# Nanobody variants against a DUF951 domain-containing protein

A glutamine in a surface loop is the most distinctive residue of this site on the DUF951 domain-containing protein from the Terrabacteria group: both CDR1 and CDR2 of the starting nanobody meet it. Beside it lie strands bearing several small, mostly nonpolar side chains. All structures and outcomes here are computed predictions, and no binding has been measured.

Target sequence: MAEKLYIGDVVEMRKAHPCGGTLWTVVRVGADIGLVCQTCGRRVLLPRRRFAHQAKRFVARGSPPEGAADETK

Starting nanobody: EVQLLESGGGEVQPGGSLRLSCAASGFTVSKDVMSWYRQAPGKQREWVSHIIAAGVTVYAESVKGRFTISRDNAKNTLYLQMSSLRAEDTAVYYCARYAVINGKPDKVWGQGTLVTVKP

Predicted structure:
Amino acid sequence: MAEKLYIGDVVEMRKAHPCGGTLWTVVRVGADIGLVCQTCGRRVLLPRRRFAHQAKRFVARGSPPEGAADETK
Amino acid sequence: EVQLLESGGGEVQPGGSLRLSCAASGFTVSKDVMSWYRQAPGKQREWVSHIIAAGVTVYAESVKGRFTISRDNAKNTLYLQMSSLRAEDTAVYYCARYAVINGKPDKVWGQGTLVTVKP
């Protein structure tokens, strides 16, 4: 998965978390990706390459941060 | 059958407040990702907020501090409390539910409720 990530994105993971949940919400986008499990609320930080390997698809998209992408204003 | 029914939209002055409701049937709001989106005339639909099954809330930067997503599990209803409303908040507001059913993502939208912030 190579698409740009935004806070509020909901991602389905290829393997279920030990709690049984497969959906995660992006809460931080930086060098690492901060995620919260929908089912149990556990927070994790994944390196971008690990996230890209584990993420199956976007289920929902969040808004880009204000001023994201080619802002000329 | 899964259905979402928004209500509570209307006209309000700048700085005013409104509470939107989304009555759900066919599923339990506390078990899925519940969301609000909005679409202003001539613009793309824009994410506003999520509340996930575990109760964590996430907001778009443009509404953080002014809007609060919540749910009432007894009434199976999702809410959006909007405060300090501005002209740019004028839009049709949609409630949405995201789940994975039988290994497939499933998305359901409501019909929308109009919020107009007029000077």

Numbering is sequential along each chain, with no antibody scheme, which makes the glutamine target Gln38. Mutations are always in the binder. Each variant is compared with the reference, the best design so far, initially the starting nanobody.

## 1. H50I

Binder His50, in CDR2, hydrogen-bonds to the backbone of target Gly8 and rests against Gly8, Val10 and Thr25. Isoleucine here is predicted to impair binding severely. The variant cannot be placed reliably on the target, plausibly because an aliphatic side chain cannot supply that hydrogen bond.

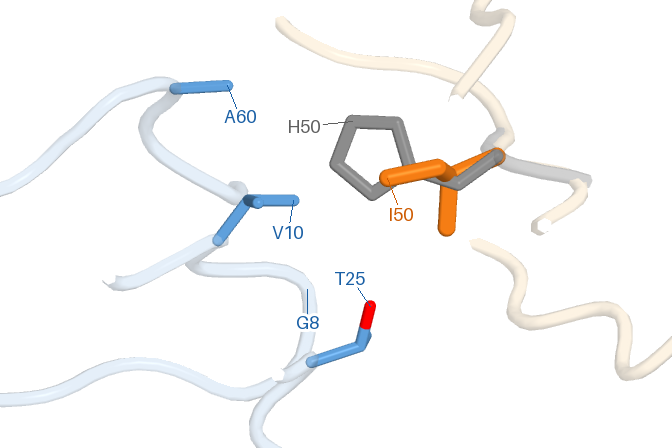
H50I, laid onto the reference pose near target Gly8, Val10 and Thr25, with the old side chain gray, the new one orange and target residues blue. Each close-up shows one of several predicted models, with close polar atoms joined by dashes; only those that persist from model to model count as bonds in the text.

## 2. G103W

Gly103, in the binder's CDR3, only grazes target Glu12, Lys56 and Arg57. The tryptophan variant underperforms in silico. Its position on the target is uncertain, but the loop may have trouble accommodating so large a ring.

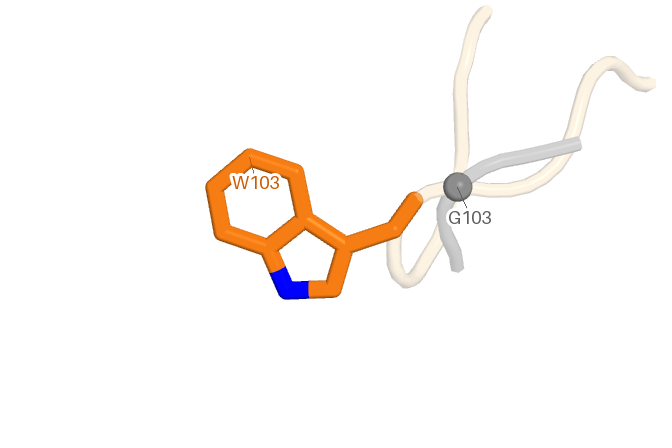
G103W, with no target residue close enough to be drawn.

## 3. I52D and P105M

Binder Ile52 (CDR2) lies against target Gln38, and binder Pro105 (CDR3) against target Arg57. Together, the mutations are predicted to be very harmful. No dependable complex emerges. Burying a charge at position 52 could be costly, although neither mutation is tested alone.

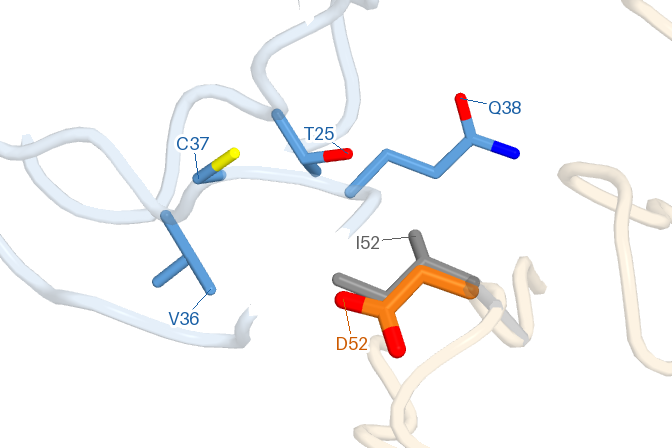
I52D, laid onto the reference pose, with target Thr25, Val36, Cys37 and Gln38.

## 4. V33L and V58Y

Binder Val33 (CDR1) contacts target Val10 and Gln38, while binder Val58 (CDR2) skims target Ile7, Gly8, Thr25 and Val27. This variant is predicted to bind more weakly. Its contacts are unresolved. Both side chains grow, so crowding at either position is possible.

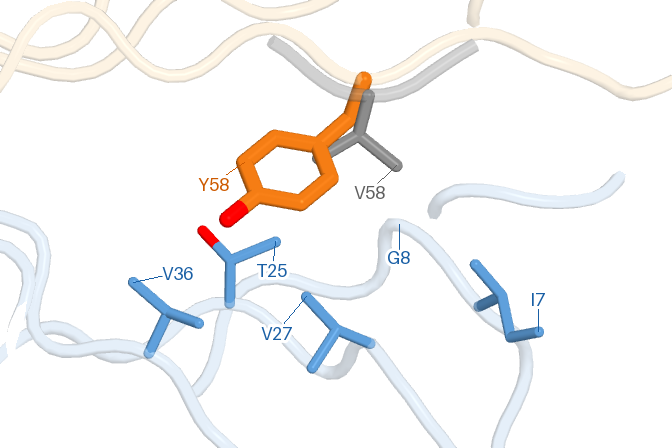
V58Y with target Ile7, Gly8, Thr25, Val27 and Val36.

## 5. H50I and V58N

Isoleucine again replaces the histidine bonded to target Gly8, and asparagine replaces binder Val58, which sits loosely by target Val27. The pair is expected to hurt badly. No trustworthy arrangement results, and since H50I alone is enough for a large loss, V58N evidently offers no rescue.

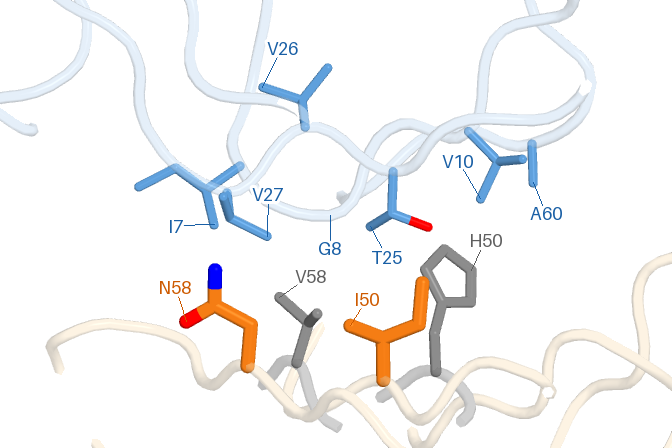
H50I and V58N with target residues including Gly8, Val10, Thr25 and Val27.

## 6. A53P and A54N

In the binder's CDR2, Ala53 touches target Gln38, while Ala54 forms a backbone-to-backbone hydrogen bond with it and contacts target Cys40. The double mutation is predicted to impair binding. The binding geometry is left in doubt. Proline restricts the backbone and asparagine adds bulk, and either could disturb this close meeting of loops.

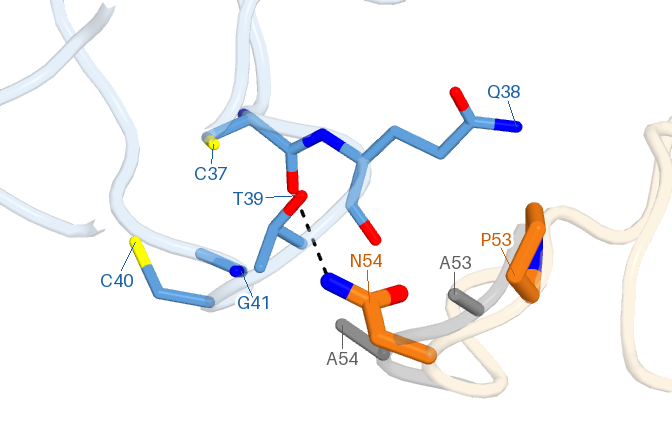
A53P and A54N beside target residues Cys37 through Gly41.

## 7. K31R

Binder Lys31, in CDR1, hydrogen-bonds through its backbone to target Gln38. Arginine is predicted to be harmless but brings no gain, so lysine stays. The bond persists, as is reasonable for a contact that does not use the side chain.

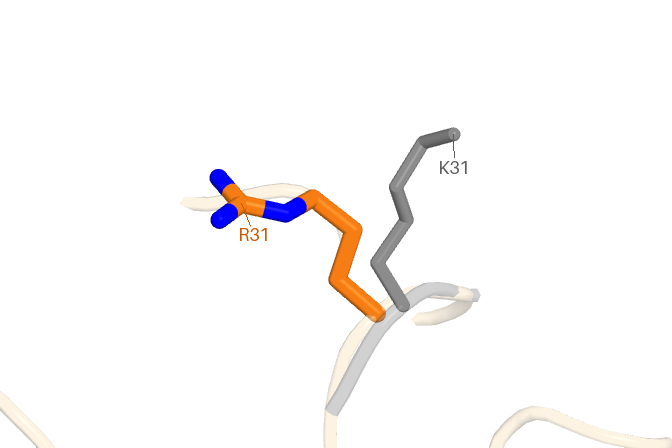
K31R, with no target residue near enough to appear.

## 8. Y98F

Tyr98, in the binder's CDR3, rests on target Val59 and Ala60. With phenylalanine, the nanobody is predicted to bind much more tightly, and this variant becomes the reference. The ring keeps the same partners and lacks only the hydroxyl. A likely explanation is that this nonpolar patch strips water from a polar group without offering it a hydrogen bond in return.

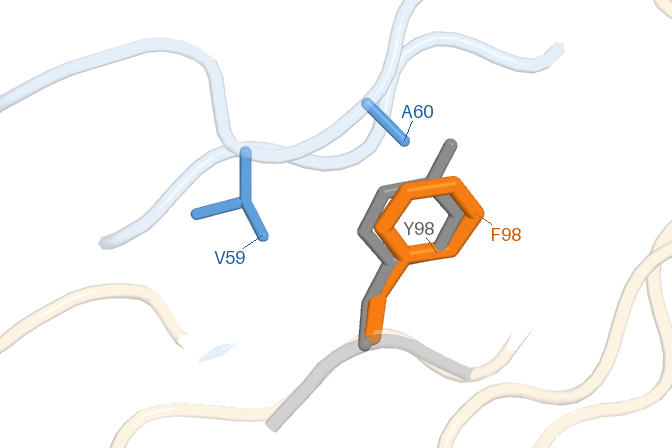
Y98F with target Val59 and Ala60.

## 9. V33Q

Glutamine replaces binder Val33, which sits against target Val10 and Gln38. The variant underperforms in silico by a wide margin. Gln33 hydrogen-bonds to target Thr25 and Gln38 but leaves Val10. Elsewhere, binder Lys31 loses its bond to Gln38, binder His50 its contact with Val10, and binder Ala53 its packing against Gln38. New contacts from binder Ile52 to target Thr25 and binder Lys107 to target Val59 do not compensate, suggesting that the longer, polar side chain unsettles its neighbors.

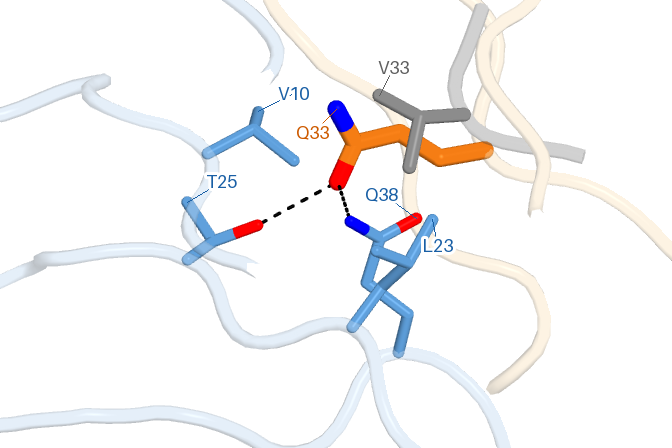
V33Q with target Val10, Leu23, Thr25 and Gln38.

## 10. V33Q and V100H

The same mutation beside target Val10 and Gln38 is paired with histidine at binder Val100, a CDR3 residue touching target Glu12 and Leu23. The combination is predicted to be very harmful. Gln33 again trades Val10 for hydrogen bonds, neighboring contacts are again lost, and His100 retains only Leu23. V33Q could account for the loss by itself, leaving the histidine's effect unknown.

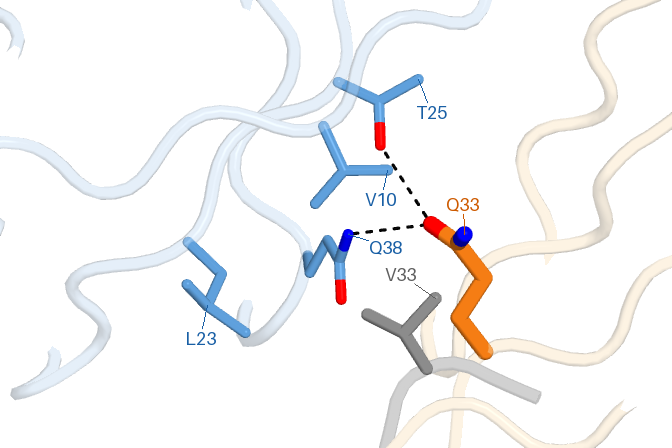
V33Q in the double variant, with target Val10, Leu23, Thr25 and Gln38.

## 11. F98Y and K107I

Binder Phe98 covers target Val59 and Ala60, and in the current reference binder Lys107 hydrogen-bonds to the Val59 backbone. Changing both is expected to hurt greatly. The complex cannot be modelled with confidence. Restoring tyrosine undoes the gain of variant 8, and removing the lysine's amino group may add to the cost.

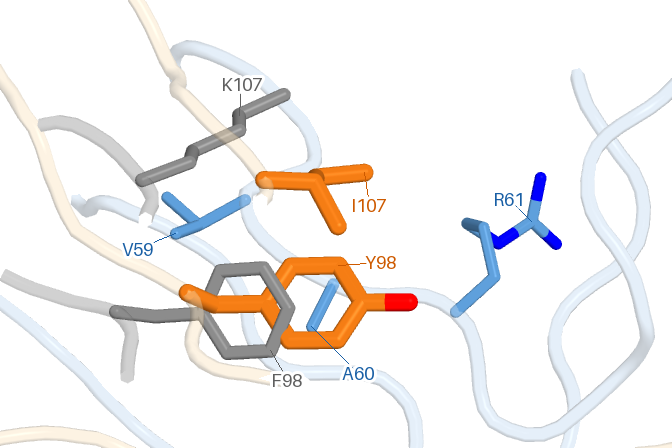
F98Y and K107I with target Val59, Ala60 and Arg61.

## 12. G103S

Binder Gly103 lies at the fringe of target Lys56 and Arg57. Serine leaves predicted binding essentially unchanged and is not carried forward. It only brushes Arg57. Taken with variant 2, this suggests that the position accepts a small side chain more readily than a bulky one.

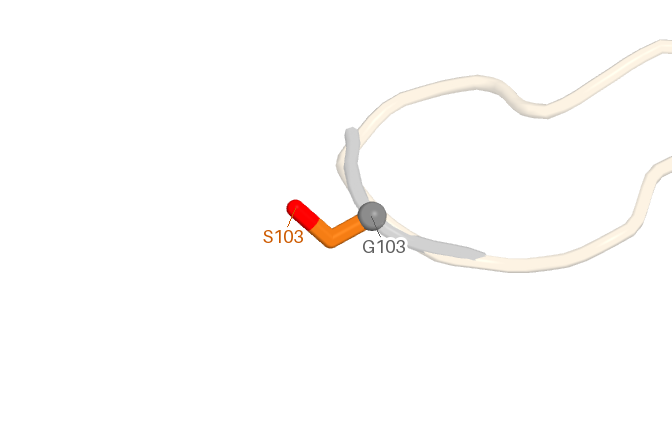
G103S, with no target residue within drawing range.

## 13. V58I and F98Y

In the reference, binder Val58 contacts target Val27, and binder Phe98 contacts target Val59 and Ala60. This variant is predicted to bind far more weakly. Ile58 adds target Thr25, and Tyr98 keeps the ring's partners. Binder Gly103 gains a backbone bond to target Arg57, while binder Ala53 loses the one it makes to target Gln38 in the reference. Given variant 8, the returning hydroxyl is the likelier cause.

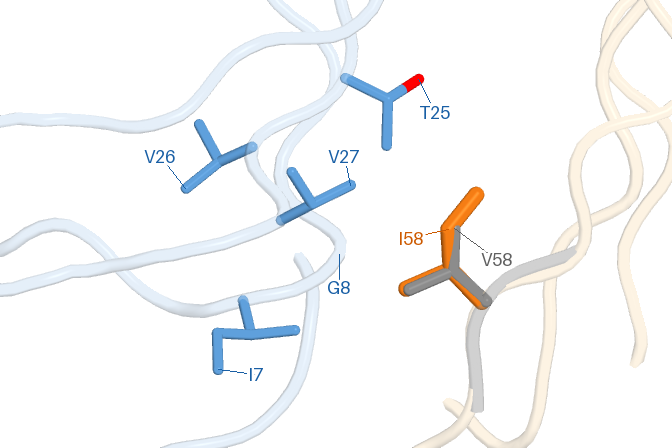
V58I with target Ile7, Gly8, Thr25, Val26 and Val27.

## 14. V100K

Binder Val100 leans on target Glu12 and Leu23. Lysine is predicted to impair binding sharply. Yet it keeps both contacts and adds a salt bridge to Glu12 and a hydrogen bond to target Thr22, so the contacts do not explain the result. Desolvating and immobilizing a long, charged side chain may cost more than those bonds return.

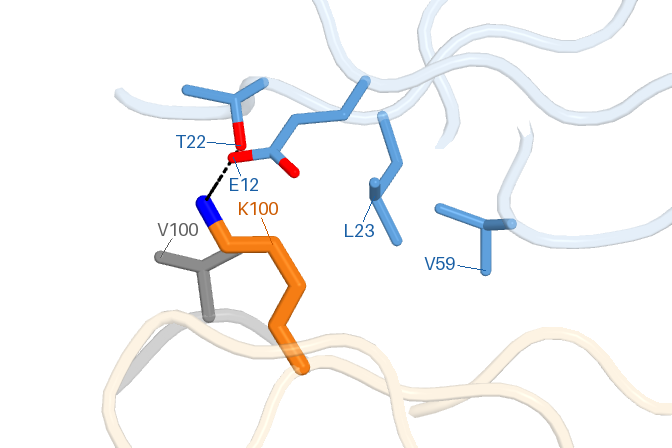
V100K with target Glu12, Thr22, Leu23 and Val59.

## 15. I52L and P105I

Binder Ile52 touches target Val36 and Gln38 in the reference, and binder Pro105 touches target Arg57. The variant outperforms the reference in silico and replaces it, carrying both mutations forward with Y98F. The old partners remain, while Leu52 also reaches target Thr25 and Ile105 reaches target Val59. Binder Gly103 gains a backbone bond to Arg57, although binder Val100 loses target Leu23. Broader nonpolar coverage of the strands probably helps, but the credit cannot be divided between the mutations.

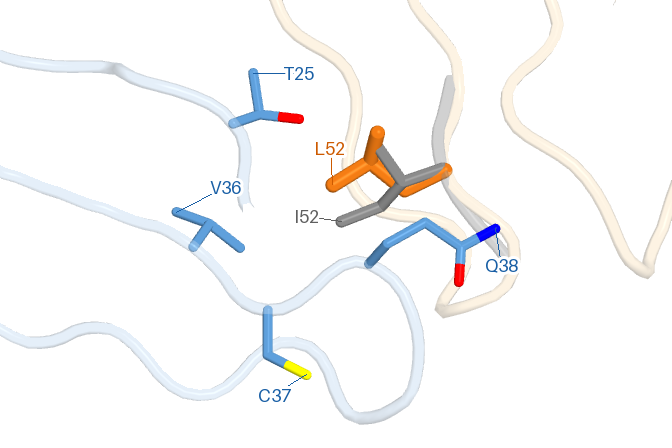
I52L with target Thr25, Val36, Cys37 and Gln38.

## 16. F98M and G103Y

Binder Phe98 now rests on target Ala60, and the backbone of binder Gly103 bonds to target Arg57. These mutations are predicted to be harmful in combination. Both contacts survive, and binder Lys107 gains a bond to the target Val59 backbone, so the contacts offer no explanation. Losing the rigid ring at 98 or adding bulk at 103 could be responsible.

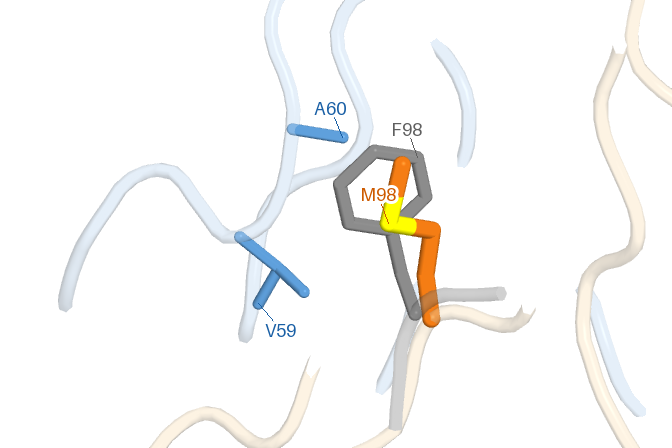
F98M with target Val59 and Ala60.

## 17. L52N

Binder Leu52 spans target Thr25, Val36 and Gln38. With asparagine, the nanobody is predicted to bind much more weakly. Asn52 keeps Gln38 and hydrogen-bonds to the backbone of target Cys37, but gives up Thr25 and Val36. Because the two side chains are similar in size, the loss points to a need for nonpolar packing.

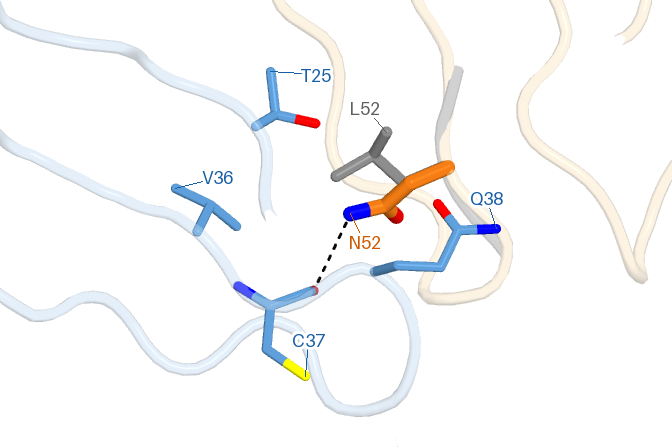
L52N with target Thr25, Val36, Cys37 and Gln38.

## 18. F98R

Arginine replaces binder Phe98, whose ring contacts target Ala60. The mutation is expected to hurt severely. No reliable placement is found, consistent with a nonpolar patch that disfavors a charge as it does a hydroxyl.

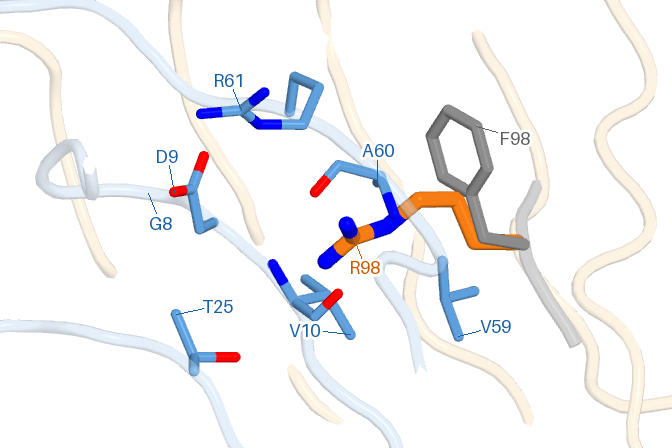
F98R, laid onto the reference pose, with target residues including Asp9, Val10, Val59, Ala60 and Arg61.

## The best design and what the target favors

Variant 15 is the best overall. It carries I52L, Y98F and P105I, has a confidently modelled interface, and is predicted to bind far more tightly than the starting nanobody.

Final sequence: EVQLLESGGGEVQPGGSLRLSCAASGFTVSKDVMSWYRQAPGKQREWVSHILAAGVTVYAESVKGRFTISRDNAKNTLYLQMSSLRAEDTAVYYCARFAVINGKIDKVWGQGTLVTVKP

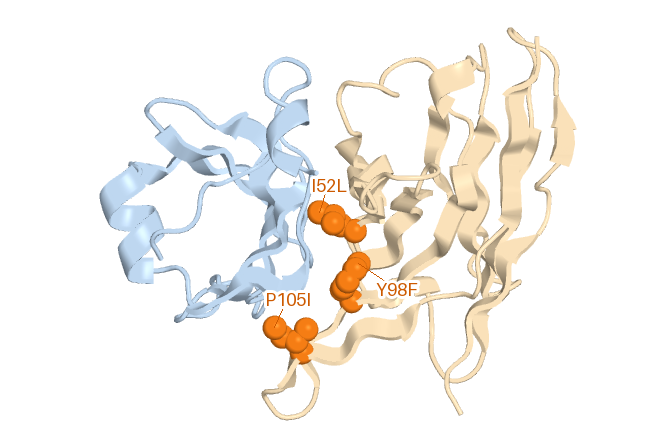
The final complex, with the target pale blue, the binder pale orange and side chains that differ from the start as orange spheres.

The predictions favor well-fitted nonpolar side chains over the target's strands. The clearest preference is for phenylalanine at binder position 98, beside target Ala60. Leucine at 52, over target Thr25 and Val36, and isoleucine at 105, over target Arg57 and Val59, are favored as a pair. Valine remains the best residue tried at binder positions 33 and 100.

The polar contacts worth keeping mostly involve backbone atoms. Binder His50 bonds to the backbone of target Gly8, while the backbones of binder Lys31, Ala53 and Ala54 hold target Gln38. The predictions favor leaving the histidine and both alanines in place and keeping binder position 103 small. Framework residues Tyr37 and Trp47 also contact the target, around Arg61 to Ser63, but no variant tests them.

The predictions disfavor a hydroxyl or charge at binder position 98, and polar replacements at 33, 52 and 100. At those last positions, side chains that form new hydrogen bonds, or even a salt bridge, are still predicted to bind far more weakly than the nonpolar residues they replace.